Substitutions in a nanobody designed against a PadR family regulator

The target is a PadR family transcriptional regulator from Bifidobacterium.

Target sequence: MSDSALHEPKWPALWVRAAMRTAILACLEAGPLHGYAIALALEGIGFGRPKGGSLYPILEELKMAGSVVDEWEQSDGGPGRRVYRLTADGRKRLKCERGQWRELADSLASAGMTGNGANQPSNAVIQAASTSSASTAAD

Starting nanobody, numbered sequentially along the chain: QVQLVESGGGLVQPGGRLRLSCAASGFPSDPRLVQWYRQSPGTERELVAAINISSGRTDYGDSVKGRFTISRDNAKTTVYLEMNSLKPEDTATYYCSAFYRLRKYWGRGTQVTVSS

All structures and binding changes described here are computed predictions, not measurements.

The first candidate, P28R+L33V in CDR1, is predicted to bind worse than the starting template. The binder's Leu33 rests against target Leu40 and Ala41, while Pro28 has no steady contact. The candidate has no reliable pose, so a shorter side chain at 33 and a loop loosened by losing its proline remain equally possible causes.

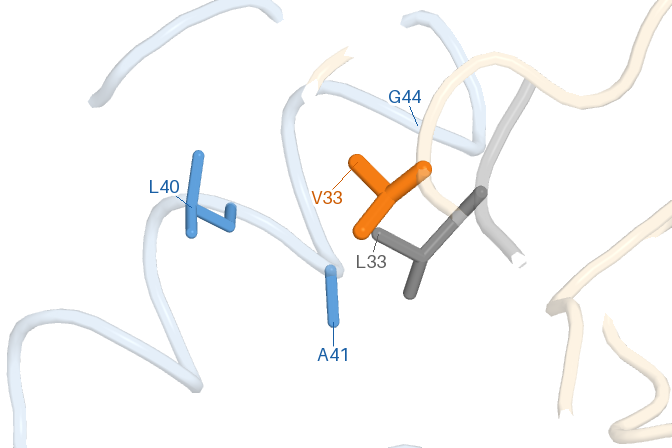
L33V near target Leu40, Ala41 and Gly44, with the old side chain in gray, the new one in orange and target residues in blue. These views use one predicted model apiece and draw its polar contacts as dashes; some don't hold up in repeat predictions, and the text doesn't count them.

With S54V in CDR2, predicted affinity decreases. Ser54 of the template touches target Leu6, which might seem a good partner for valine, but the candidate cannot be placed with confidence. The branched side chain may suit this turn of the loop less well than serine.

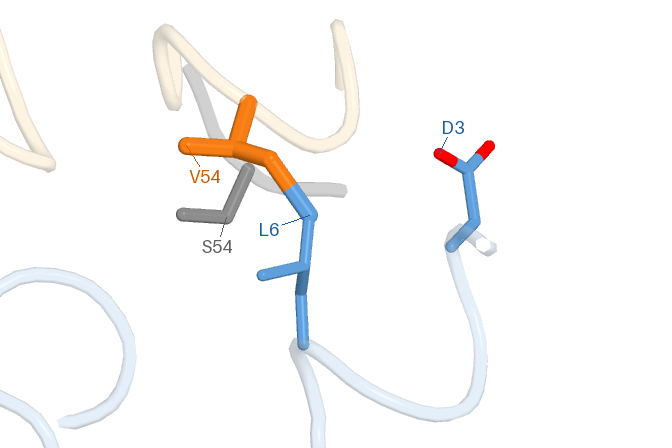
S54V with target Asp3 and Leu6.

I53L+L102F is predicted to destabilize the complex. Ile53 in CDR2 has no consistent partner, whereas Leu102 in CDR3 lies against target Ala23 and hydrogen-bonds through its backbone to target Arg98. No dependable pose emerges, and the two substitutions cannot be judged separately.

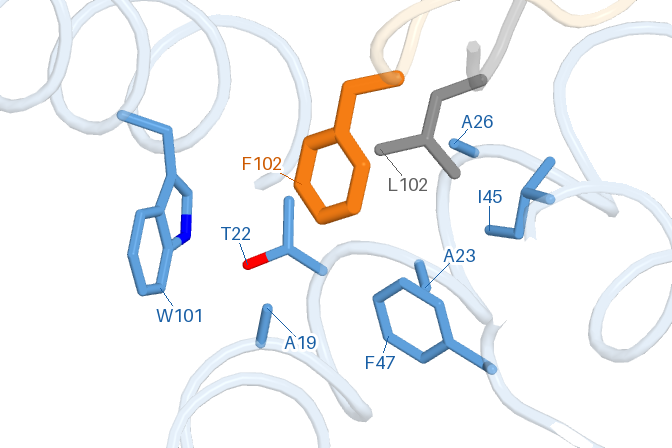
L102F among target Ala19, Thr22, Ala23, Ala26, Ile45, Phe47 and Trp101.

The modelled interface deteriorates with N52S. Asn52 in CDR2 only grazes target Leu40, Glu43 and Gly44, yet serine leaves the binding mode uncertain. The longer amide may offer polar reach or support for the loop that a small hydroxyl cannot.

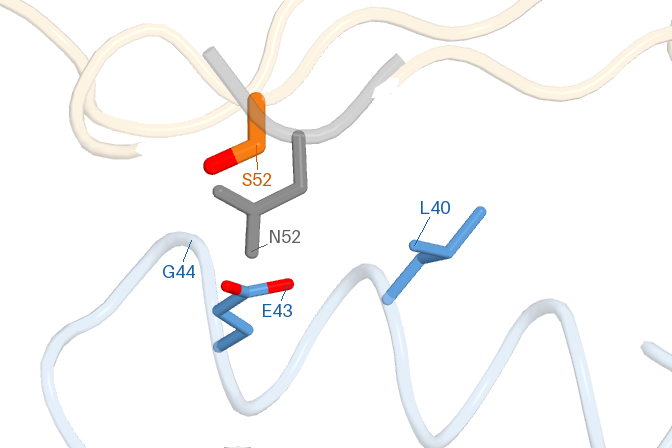
N52S beside target Leu40, Glu43 and Gly44.

R101S in CDR3 is predicted to be harmful. Arg101 makes no lasting contact with the target, and the serine candidate has no trustworthy pose. The contacts do not explain this result.

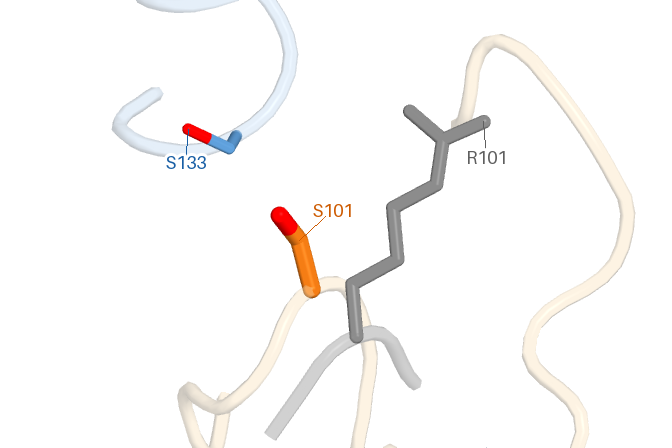
R101S with target Ser133.

K104R in CDR3 is predicted to bind far better and becomes the template. Both lysine and arginine lie against target Ala30, so the differences appear elsewhere. In the binder's framework, Glu44 now meets target Pro32, and Arg45 hydrogen-bonds to the backbone of Ala30. The binder's Arg103 also ceases to sit near the like charge of target Arg98. The substitution keeps the positive charge, and its broader guanidinium group may help the nanobody settle against this target loop.

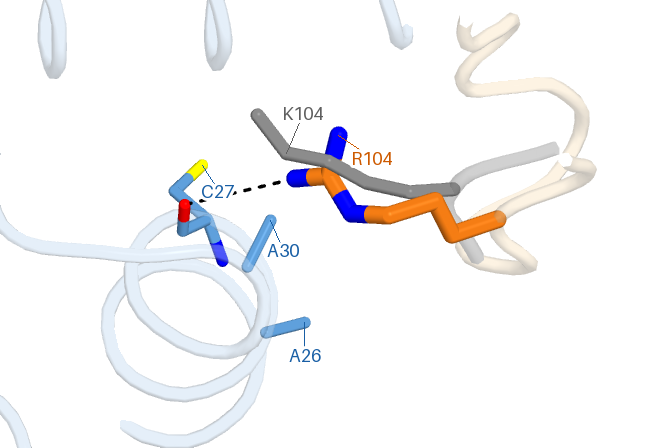
K104R next to target Ala26, Cys27 and Ala30.

Predicted affinity increases with L33V alone, which is carried forward with Arg104. In the template, the binder's Leu33 touches target Ala41 and Gly44; valine instead touches Glu43 and Gly44, while the binder's Arg57 loses a hydrogen bond to target His7. Glycine leaves the helix surface exposed, and a compact side chain may fit it more closely. The contrast with the first candidate could reflect either the absence of P28R or the presence of Arg104.

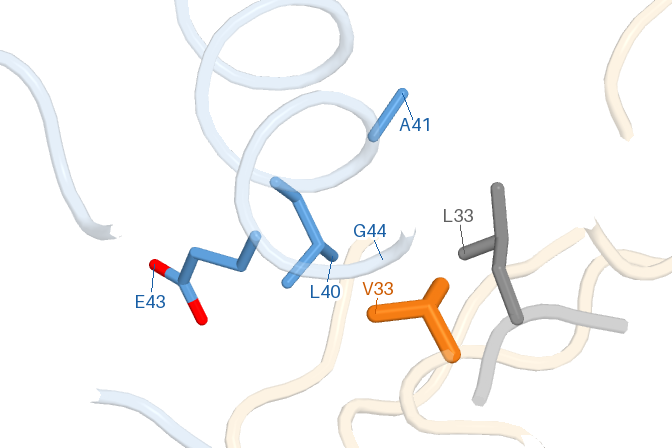
L33V against target Leu40, Ala41, Glu43 and Gly44.

A50F in CDR2 is predicted to destabilize the complex severely. Ala50 just brushes target Leu40, and with phenylalanine no convincing pose is found. There is probably too little room for a ring between the nanobody and the target helix.

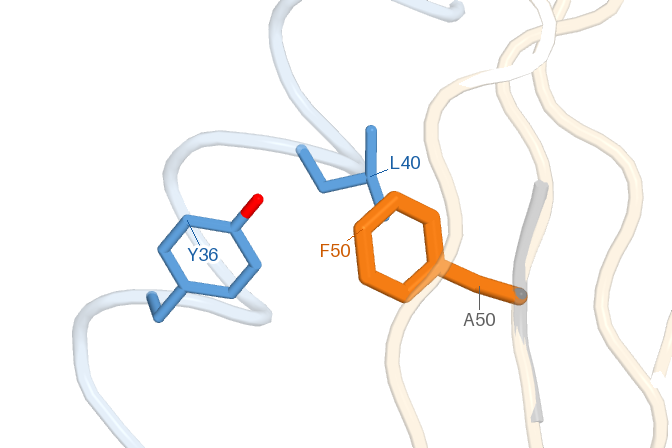
A50F, laid onto the template's pose, with target Tyr36 and Leu40.

V33A+R101F is predicted to bind much worse. It trims the binder side chain that covers target Glu43 and Gly44 and puts an aromatic ring at a CDR3 position with no steady partner. The resulting placement is unreliable, and either substitution could be responsible.

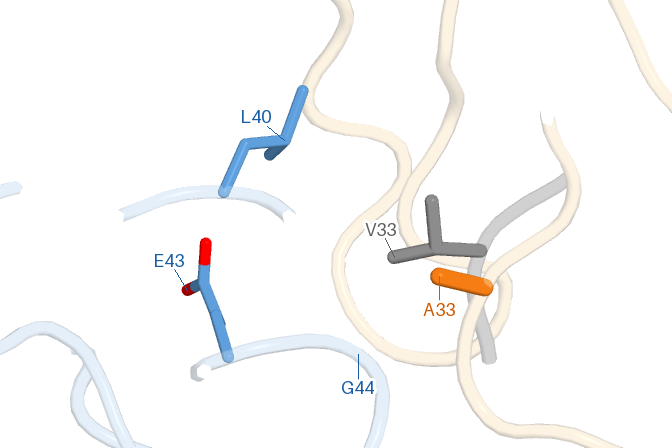
V33A facing target Leu40, Glu43 and Gly44.

With V33A+R103N, the modelled interface deteriorates sharply. Ala33 only skims target Ala41 and Gly44, and Asn103 hardly reaches target Arg98, where Arg103 had no stable contact. The binder's Asn52 loses its hydrogen bond to target Glu43, although Phe99 gains contact with target Ala26 and Ala41, and Leu102 with Ala23. Both candidates containing V33A fare badly, which suggests that alanine is too small, but neither isolates it.

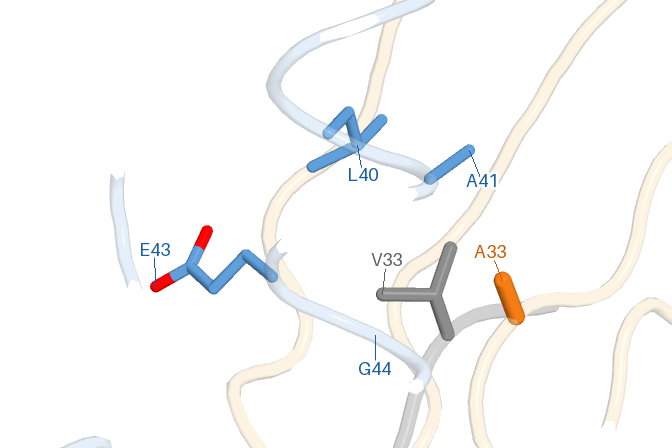
V33A with target Leu40, Ala41, Glu43 and Gly44.

L102E is predicted to be harmless but no real help, and the template is retained. Glutamate preserves leucine's contact with target Ile45 and adds a salt bridge to target Lys10, while the binder's Phe99 reaches target Gly44. However, the binder's Arg104 loses both its hydrogen bond to the target Cys27 backbone and its contact with Ala30. The gains and losses plausibly cancel.

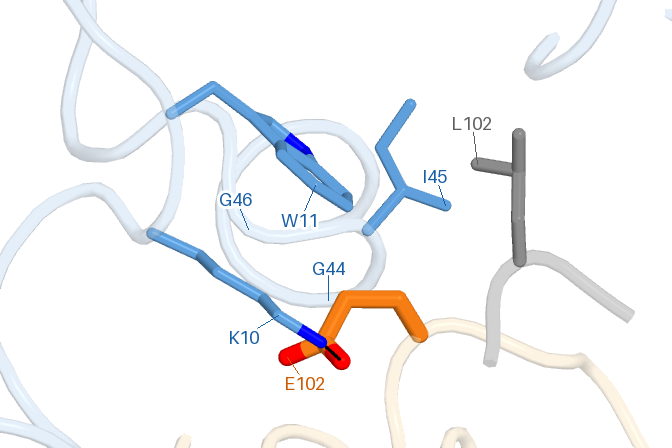
L102E, with the template laid onto the new pose, near target Lys10, Trp11, Gly44, Ile45 and Gly46.

Predicted affinity falls steeply with R57S+T58Y in CDR2. Arg57 forms a salt bridge with target Glu43 and lies against target Arg49 despite their like charges; Thr58 lightly touches target Tyr36 and Leu40. The candidate has no well-defined pose. Serine cannot replace the salt bridge, and tyrosine may crowd the helix, but their effects are not separated.

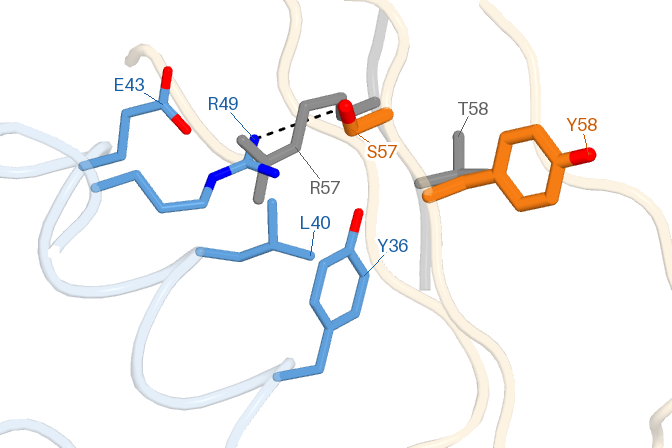
R57S+T58Y with target Tyr36, Leu40, Glu43 and Arg49.

A50V is predicted to bind worse. Valine turns alanine's glancing contact with target Leu40 into a firm one, and the binder's Val33, Arg57 and Phe99 gain contacts with target Ala41, Leu40 and Ala26, respectively. These additions do not account for the decline. Taken with A50F, the result suggests that extra bulk here disturbs the fit, with the larger side chain costing more.

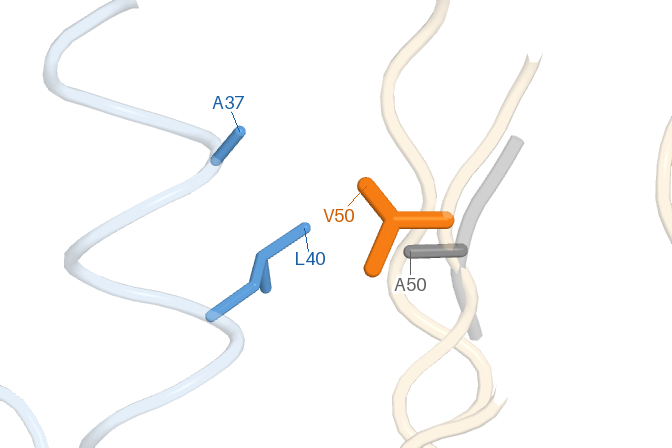
A50V beside target Ala37 and Leu40.

L102F+R104Y is predicted to stabilize the complex, and this candidate becomes the template. Where Leu102 touches only target Ile45, phenylalanine spans Ala23, Ile45 and Phe47 and makes a backbone hydrogen bond to Arg98. Tyr104 keeps arginine's hydrogen bond to the target Cys27 backbone and its contact with Ala30, and also lies against Cys27. The binder's Phe99 gains target Ala26 and Ala41, though Arg103 again approaches the like charge of target Arg98. The two rings probably cover this nonpolar surface more fully. Neither can take the credit alone, particularly since L102F accompanied a predicted loss when paired with I53L on the starting design.

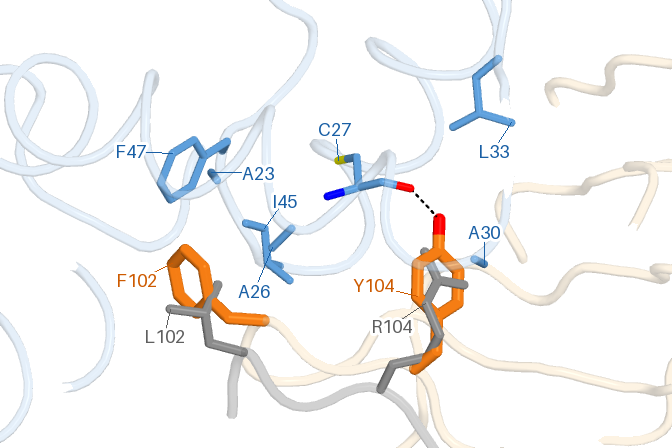
L102F+R104Y among target Ala23, Ala26, Cys27, Ala30, Leu33, Ile45 and Phe47.

R32Y+F99Y is predicted to be very harmful. Arg32 in CDR1 rests on target Gly44, and Phe99 in CDR3 sits among target Ala26, Cys27, Ala41 and Ile45. The candidate cannot be positioned reliably. A hydroxyl in that nonpolar pocket may lack both room and a partner, although the change at 32 could also contribute.

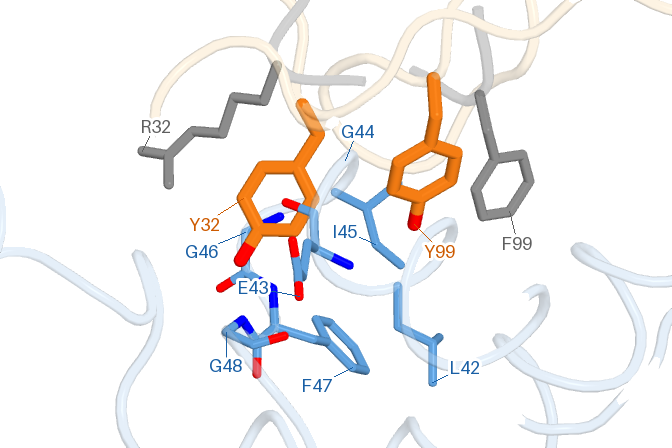
R32Y+F99Y, laid onto the template's pose, with target Leu42, Glu43, Gly44, Ile45, Gly46, Phe47 and Gly48.

R57Y+F99Y is predicted to bind far worse. Besides altering Phe99, it removes an arginine that forms a salt bridge with target Glu43, hydrogen-bonds to Tyr36 and lies along Tyr36 and Arg49. Again no credible pose results. The shared F99Y points to a pocket intolerant of a hydroxyl, but losing Arg57 offers another explanation.

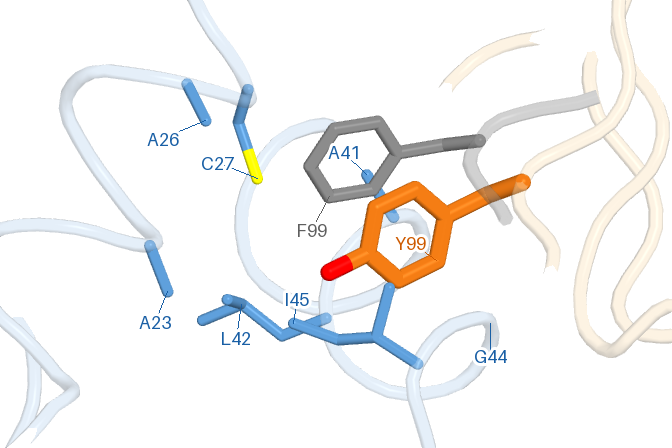
F99Y, laid onto the template's pose, among target Ala23, Ala26, Cys27, Ala41, Leu42, Gly44 and Ile45.

The best design overall carries L33V+L102F+K104Y relative to the start. It is predicted to bind far better than the starting nanobody, with a confidently modelled interface.

Final sequence: QVQLVESGGGLVQPGGRLRLSCAASGFPSDPRVVQWYRQSPGTERELVAAINISSGRTDYGDSVKGRFTISRDNAKTTVYLEMNSLKPEDTATYYCSAFYRFRYYWGRGTQVTVSS

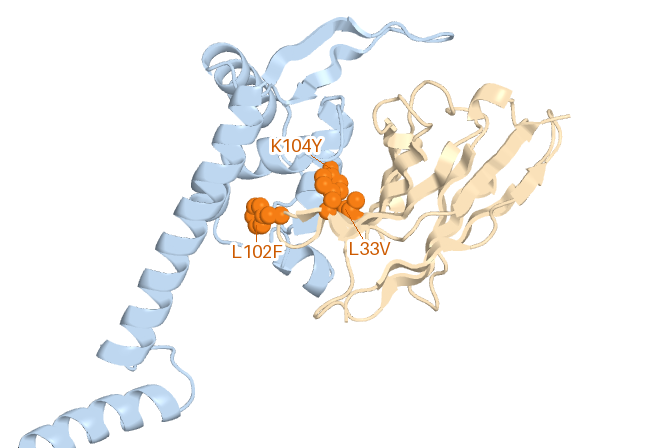
The whole final complex, with the target in pale blue, the binder in pale orange and the side chains that differ from the start as orange spheres.

The predictions favor a binder that covers the target's nonpolar helical surface with CDR3. Phe99 occupies the pocket formed by target Ala26, Cys27, Ala41 and Ile45, and Phe102 extends the coverage to Ala23 and Phe47. Position 104 suits a large side chain able to lie on target Ala30 and donate a hydrogen bond to the Cys27 backbone, either arginine or, alongside Phe102, tyrosine. Against the helix bearing target Leu40 and Gly44, the favored side chains are compact: valine at 33 and alanine at 50.

Polar contacts surround this core in the modelled complex. The binder's Asn52 and Arg57 engage target Glu43, Asp59 bonds to target His34, Asp59 and Asp62 pair with target Arg81, and Glu44 pairs with target Arg85. These framework and CDR2 contacts are probably worth preserving, though only those of Asn52 and Arg57 are probed.

The predictions argue against enlarging position 50, placing valine at 54, or putting serine at 52 or 101. Less certainly, because the evidence comes from paired substitutions, they disfavor alanine at 33, tyrosine at 99 and replacement of Arg57. Added contacts, even a salt bridge, do not by themselves raise predicted affinity.